User: The site on this bacterial STAS domain-containing protein mixes greasy side chains, exposed backbone and polar groups, including an acid. How does a nanobody cover the greasy parts while satisfying the polar ones?

The target is MNKPVECHIRVDPPWLMINPVGYFAEALGKKLTESVKAVNLQGLKYVIFDFSEAPVVNSNGLAALIDICENLQDTHHLEIGFCKMSNLVLEAFQIAGMNQVGTLFATVEEAKAYFGS

The starting nanobody is QVQLQESGGGLVQAGGSLRLSCAASGTLLRIYNVGWYRQAPGKEREFVATIDRRGKTDYADSVKGRFTISRDNAKNTVYLQMNSLKPEDTAVYYCAVTLFAGTRNEKDYLYWGQGTQVTVSS

Co-folded model of the target and the binder:
């Protein structure tokens, strides 16, 4: 039984806060892509992903996440932080080299301190 | 299996310098953020310095300006240059690796070296 997928976005300049909810696979990846396209990115410098409600990811979800992050970095010059990953997500991120896509943090507070310094 | 080995410790007079090395085997250090910690007798282990994958550094207030962390990914090694050493710097120094940036929390660190003794005499 799968929970519905959601993507909660909060704009708090200079921060874009993204909280994906559910199994991070193709459906959540599409939801994330659509949700990010709807955001006015003017005045933002940082994107923080909070994975506390997305405890599992697959390769399709990772591919979507990479594509979104590369667009945010290349087109909009935003720096990317990934926070509060489960052990499973962290292992998948390690294998996929996600620390070359963005910066990994244990907490949102540490991400904000890192980028704000 | 990932192993970290510190070297370069020893006995030095106050005001002197030492350079510690942390060499890794079983992994590439370039995929990790690296930290140095130290533990004096009868005290808890404390944060000294960290360097992330991009070269951003952080230092404990007690060593800022005197210690410099650096990395040489080609040699799979991280260094801690310690200048203007004080008797209070006497401790066993440990290197450790984490996937997380910007953390001083030793519980976030995955692998630890066995430590190297630094003794600073007055």
């Amino acid at each position: 039984m799968n929970k519905p997928v959601e993507c909660h976005i909060r704009v708090d300049p200079p921060w874009l806060m993204i909280n994906p909810v559910g199994y991070f696979a193709e459906a959540l990846g599409k939801k994330l892509t659509e949700s990010v396209k709807a955001v006015n990115l003017q005045g933002l410098k940082y994107v923080i992903f909070d994975f506390s409600e997305a405890p599992v990811v697959n390769s399709n979800g990772l591919a979507a996440l990479i594509d979104i992050c590369e667009n945010l970095q290349d087109t909009h010059h935003l720096e990317i932080g990934f926070c509060k990953m489960s052990n499973l997500v962290l292992e998948a991120f390690q294998i996929a080299g996600m620390n070359q896509v963005g910066t990994l943090f244990a907490t949102v507070e540490e991400a904000k301190a890192y980028f704000g310094s | 299996q990932v192993q970290l080995q510190e070297s370069g410790g020893g006995l030095v007079q106050a005001g002197g310098s030492l350079r510690l090395s942390c060499a890794a085997s079983g992994t590439l250090l370039r995929i990790y953020n690296v930290g140095w910690y130290r533990q004096a007798p009868g005290k808890e282990r404390e944060f000294v310095a960290t360097i992330d994958r991009r070269g951003k550094t952080d230092y404990a207030d007690s060593v800022k300006g005197r210690f410099t962390i650096s990395r040489d990914n080609a040699k799979n090694t991280v260094y801690l240059q310690m200048n203007s050493l004080k008797p209070e710097d006497t401790a066993v120094y440990y290197c450790a690796v984490t996937l997380f940036a910007g953390t001083r929390n030793e519980k976030d660190y995955l692998y630890w070296g066995q430590g190297t003794q630094v003794t600073v005499s007055s």

Reply: We can compare each mutant with the parent sequence, meaning the best design so far, numbering residues sequentially along each chain. All structures and outcomes here are computed, with nothing measured in a lab.

User: Binder A101, in CDR3, pairs backbones with target L104 and rests against F105 and Y114. Suppose someone swaps in A101L. Is that an upgrade?

Reply: No, a large predicted downgrade. The mutant has no reliable bound arrangement. Backbone pairing holds the chains close, probably leaving too little room for leucine.

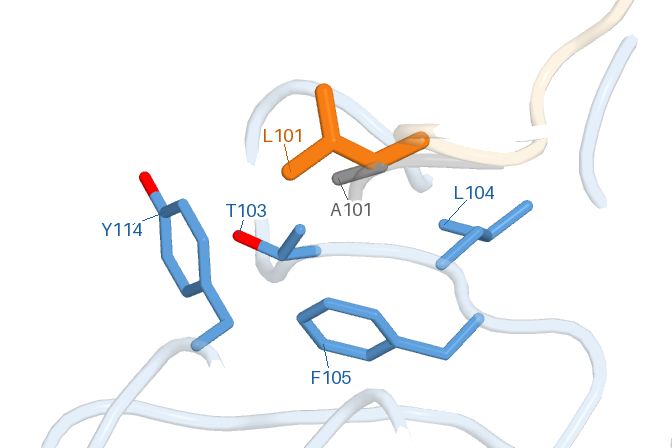
A101L near target T103, L104, F105 and Y114, with the old side chain gray, the new one orange and target residues blue. Each close-up shows one of several predicted models, with close polar atoms joined by dashes; the description keeps to bonds found in a majority of the models.

User: In CDR2, binder R53 hydrogen-bonds to the target's N99 backbone and lies against N99 and Q100. Explain what R53M does to binding.

Reply: It greatly enhances predicted binding and joins the parent sequence. Methionine lies against N99, while neighboring binder R54 takes over the backbone bond. An uncharged chain may suit this spot because it covers the surface without burying a charge.

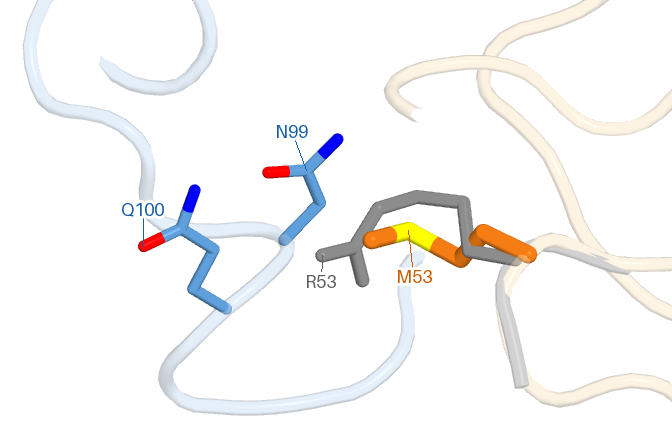
R53M with target N99 and Q100.

User: Binder D52 touches and hydrogen-bonds to target Y114. What does D52S do to affinity?

Reply: It raises predicted affinity, so it is carried forward. Serine keeps both interactions, and a small neutral hydroxyl probably costs less to strip of water than a carboxylate.

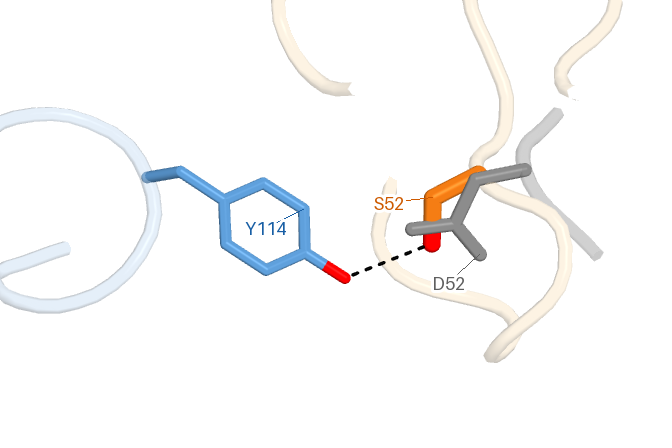
D52S with target Y114.

User: Binder I31, in CDR1, hydrogen-bonds through its backbone to target N99, and CDR3's D108 sits near the similarly charged target E110. Is I31L/D108T a downgrade?

Reply: No, essentially a lateral move in the prediction, so the parent stays. L31 only grazes N99, T108 brushes target A106, and binder T103 gains a hydrogen bond to E110. Relieved repulsion might offset the lost N99 bond, or neither may matter much.

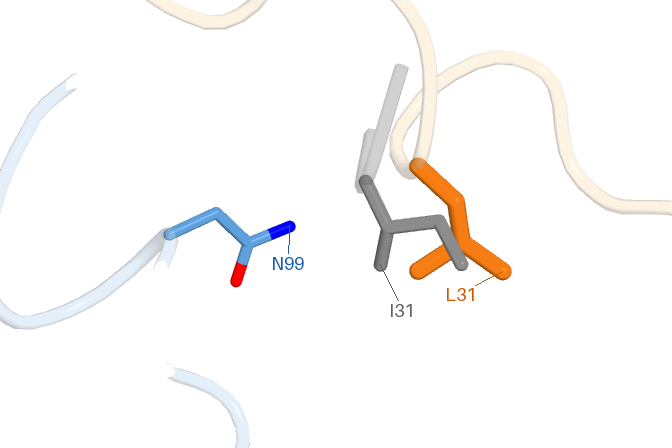
I31L, from the I31L/D108T mutant, with target N99.

User: Binder S52 bonds to target Y114, and binder G102, in CDR3, skims E110 and Y114. Would you expect S52I/G102L to help engagement?

Reply: No, it should hinder it severely, with no convincing complex predicted. Isoleucine removes the hydroxyl and both substitutions add bulk near Y114, but either could be responsible.

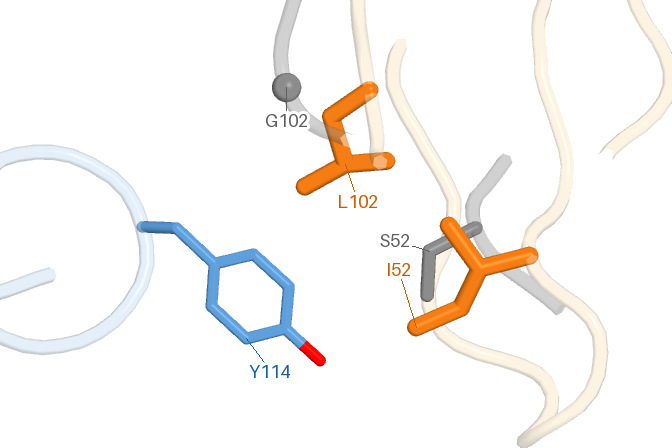
S52I/G102L with target Y114.

User: Binder G55, in CDR2, has no lasting target contact. Before I order G55D, does it hurt binding?

Reply: No, it is predicted to be essentially neutral and is not kept. Aspartate also stays clear of the target, which likely explains the tolerance.

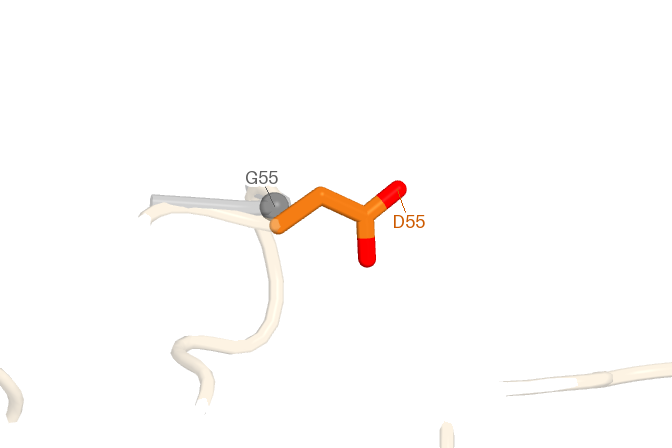
G55D, with no target residue near enough to draw.

User: Binder F100, in CDR3, nestles against target L90, L104, F105 and A106, while binder G102 lies at the margin. Would F100L/G102S be an upgrade?

Reply: No, a steep predicted downgrade, without a dependable docking position. Leucine may underfill the hydrophobic patch, or the loop may need glycine's flexibility. This pair cannot separate those explanations.

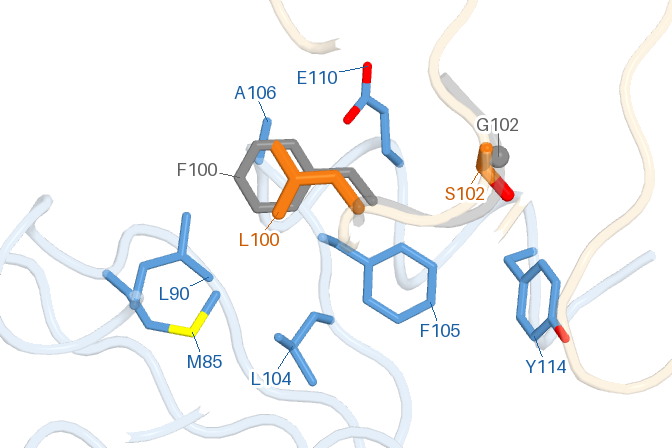
F100L/G102S with target M85, L90, L104, F105, A106, E110 and Y114.

User: Binder L99, also in CDR3, leans on target L90 and Q94. Explain what L99F does.

Reply: It impairs predicted binding. Phenylalanine keeps Q94 but loses L90, suggesting that a flat ring fits this helical surface less well than branched leucine.

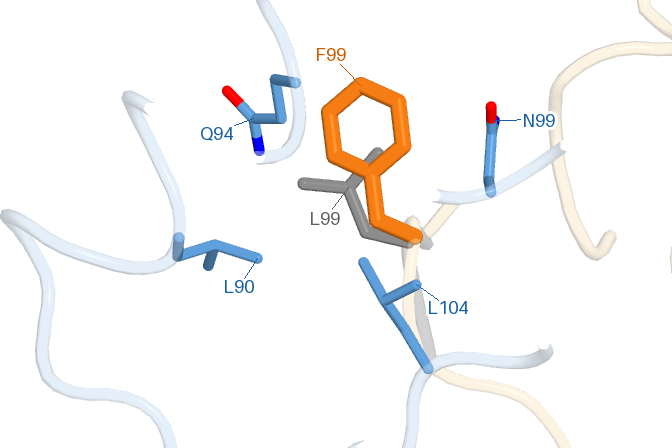
L99F with target L90, Q94, N99 and L104.

User: Binder R54 hydrogen-bonds to target T103 and the backbone of target N99 and G102. Binder K56 bonds to the backbone of Y114 and S117 and lies along Y114. What does R54S/K56M do to affinity?

Reply: It lowers predicted affinity sharply. S54 bonds to Y114 instead, and M56 merely rests on that residue. Long, positive side chains suit exposed backbone carbonyls, so losing both is a plausible cause.

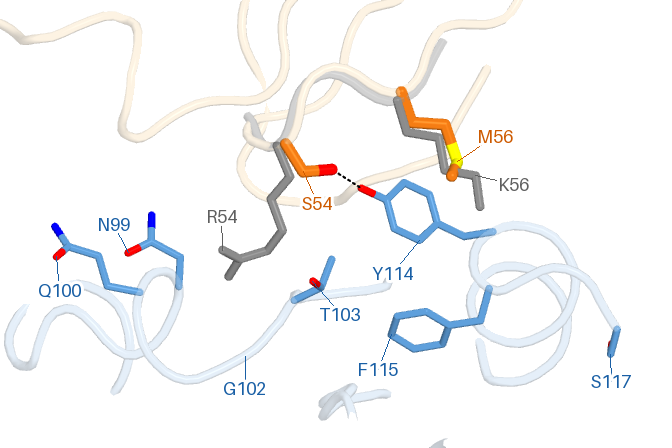
R54S/K56M with target N99, Q100, G102, T103, Y114, F115 and S117.

User: Back to binder S52 and its hydrogen bond to target Y114. Should S52A count as a downgrade?

Reply: Yes, a predicted downgrade. Alanine still touches Y114 but cannot make that bond. Together with the aspartate comparison, this suggests the position needs a hydrogen-bonding group, preferably uncharged.

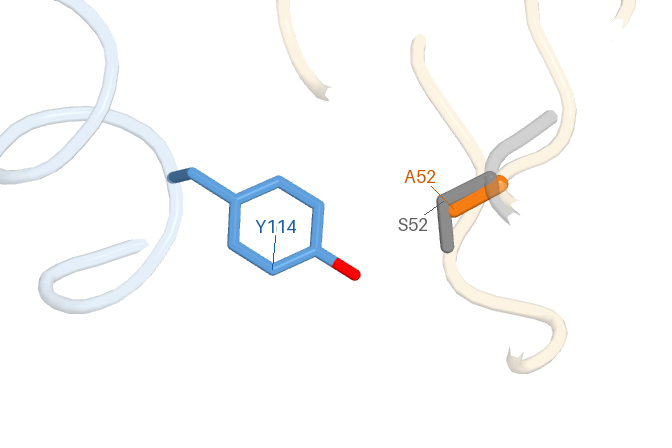
S52A with target Y114.

User: Binder Y32, in CDR1, makes no consistent contact. Would you expect Y32W to help engagement?

Reply: No, modelled engagement seems unaffected, and the parent stands. The larger ring finds no steady partner on the target either.

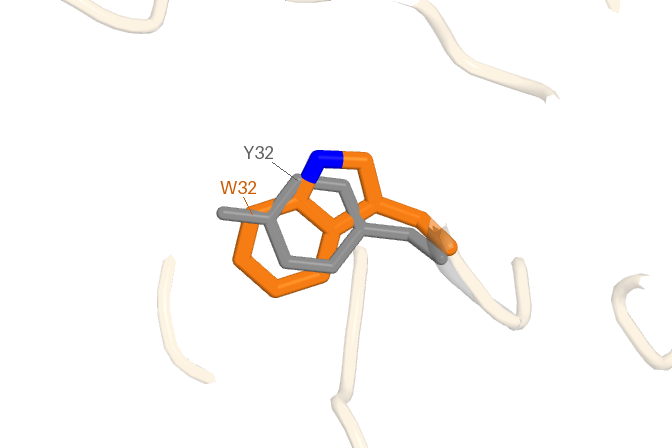
Y32W, with no target residue within drawing range.

User: Binder I31 has that backbone bond to target N99. Before I order I31Y, does it hurt?

Reply: No, the prediction is about level, so isoleucine stays. Tyrosine only brushes target N99 and Q100. The bond disappears without evident cost, so it is probably dispensable.

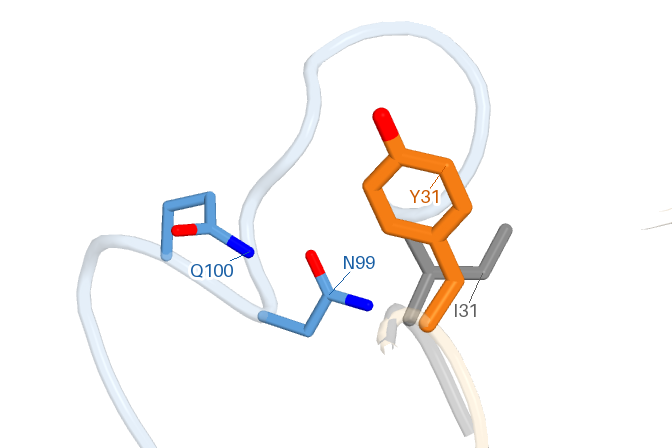
I31Y with target N99 and Q100.

User: Binder K56 lies along target Y114 and bonds to the backbone there and at S117. Would K56M alone be an upgrade?

Reply: No, a predicted downgrade. Methionine preserves the packing but loses the hydrogen bonds, pointing to the value of lysine's amino group. The drop is smaller than with R54S/K56M, so R54 probably contributes too.

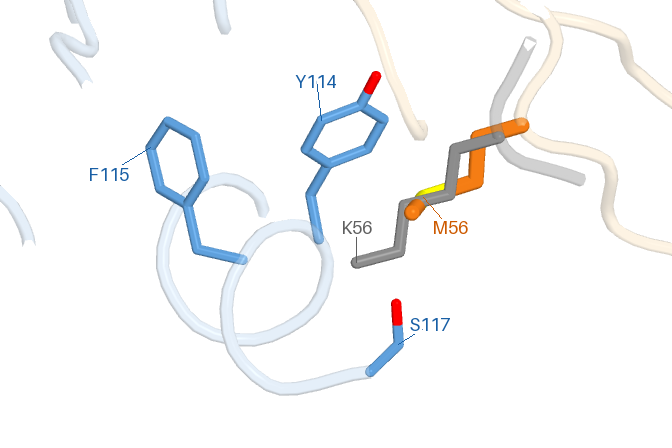
K56M with target Y114, F115 and S117.

User: Binder A101 pairs with target L104 and touches F105 and Y114. Explain what A101G does.

Reply: It badly impairs predicted binding, leaving no trustworthy placement. Glycine removes the methyl group and loosens the backbone, either of which could weaken the pairing. With leucine also disfavored, alanine looks closely matched to the space.

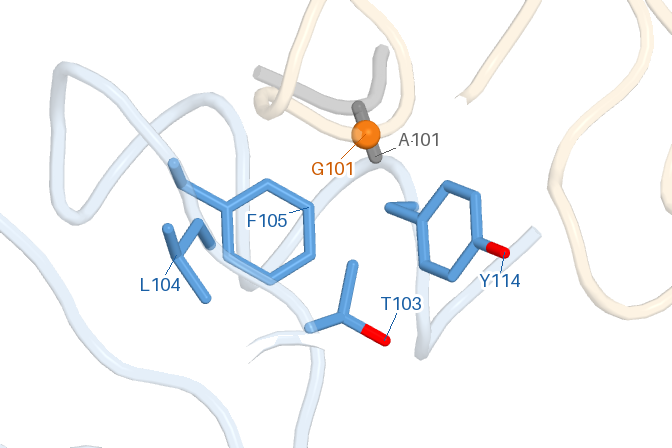
A101G with target T103, L104, F105 and Y114.

User: Binder F100 covers the patch around target L90 and L104, and binder T103 grazes target E110. What does F100D/T103S do to affinity?

Reply: Predicted affinity falls steeply, and no credible complex emerges. Putting a charge against hydrophobic residues is the likelier problem, though T103S is not tested separately.

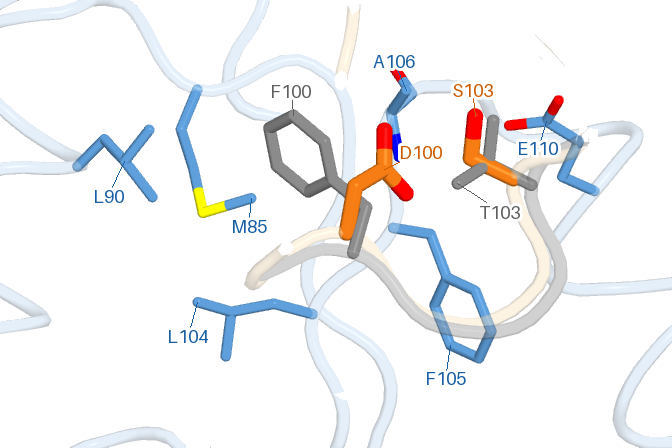
F100D/T103S laid onto the parent's pose, with target M85, L90, L104, F105, A106 and E110.

User: Binder L28, in CDR1, has no steady contact, and binder D108 remains near target E110. Is L28S/D108Y a downgrade?

Reply: No, a predicted upgrade, and it becomes the parent sequence. S28 stays off the target, Y108 settles against target A106, and binder T103 bonds to E110. That bond also appears in the neutral I31L/D108T mutant, so tyrosine's packing may be the difference, although L28S could contribute indirectly.

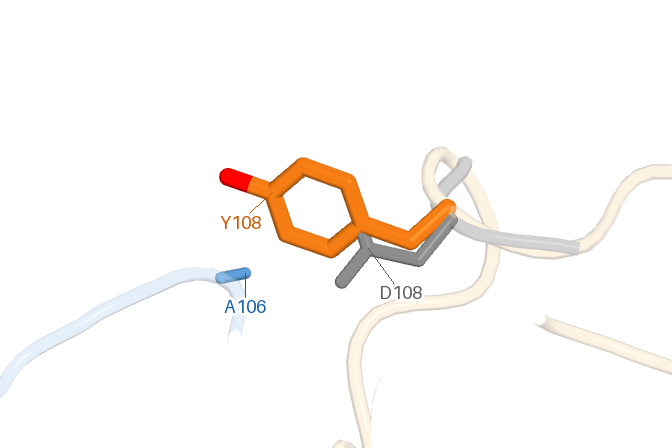
D108Y, from the L28S/D108Y mutant, with target A106.

User: Which design comes out best overall?

Reply: The one carrying L28S/D52S/R53M/D108Y, which has a confidently modelled interface and is predicted to bind far better than the start.

Its sequence is QVQLQESGGGLVQAGGSLRLSCAASGTSLRIYNVGWYRQAPGKEREFVATISMRGKTDYADSVKGRFTISRDNAKNTVYLQMNSLKPEDTAVYYCAVTLFAGTRNEKYYLYWGQGTQVTVSS

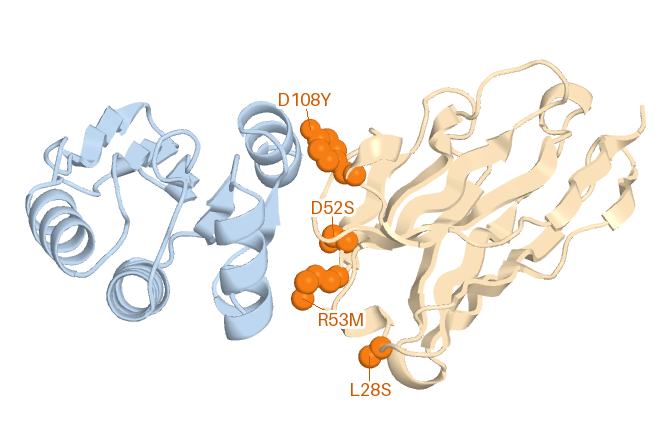
The whole final complex, with the target pale blue, the binder pale orange and side chains that differ from the start as orange spheres.

User: So what does this target want from a binder?

Reply: The predictions favor a closely fitted CDR3: leucine at binder 99 against target L90 and Q94, and alanine at 101, pairing backbones with L104. They also support keeping F100 on the hydrophobic patch and the binder's G102 beside it, though those change only in double mutants.

In CDR2, they favor a small hydroxyl at 52 for target Y114, uncharged methionine at 53 against N99, and long basic donors at 54 and 56 for the target's backbone. Near target A106 and E110, tyrosine at binder 108 looks preferable to an acid, with the caveat that it arrives alongside L28S. Binder positions 31, 32 and 55 tolerate the substitutions tried.

The predictions argue against resizing binder 101, placing a ring at 99, or removing the hydrogen-bonding groups at 52 and 56, and, less directly, against a charge at 100.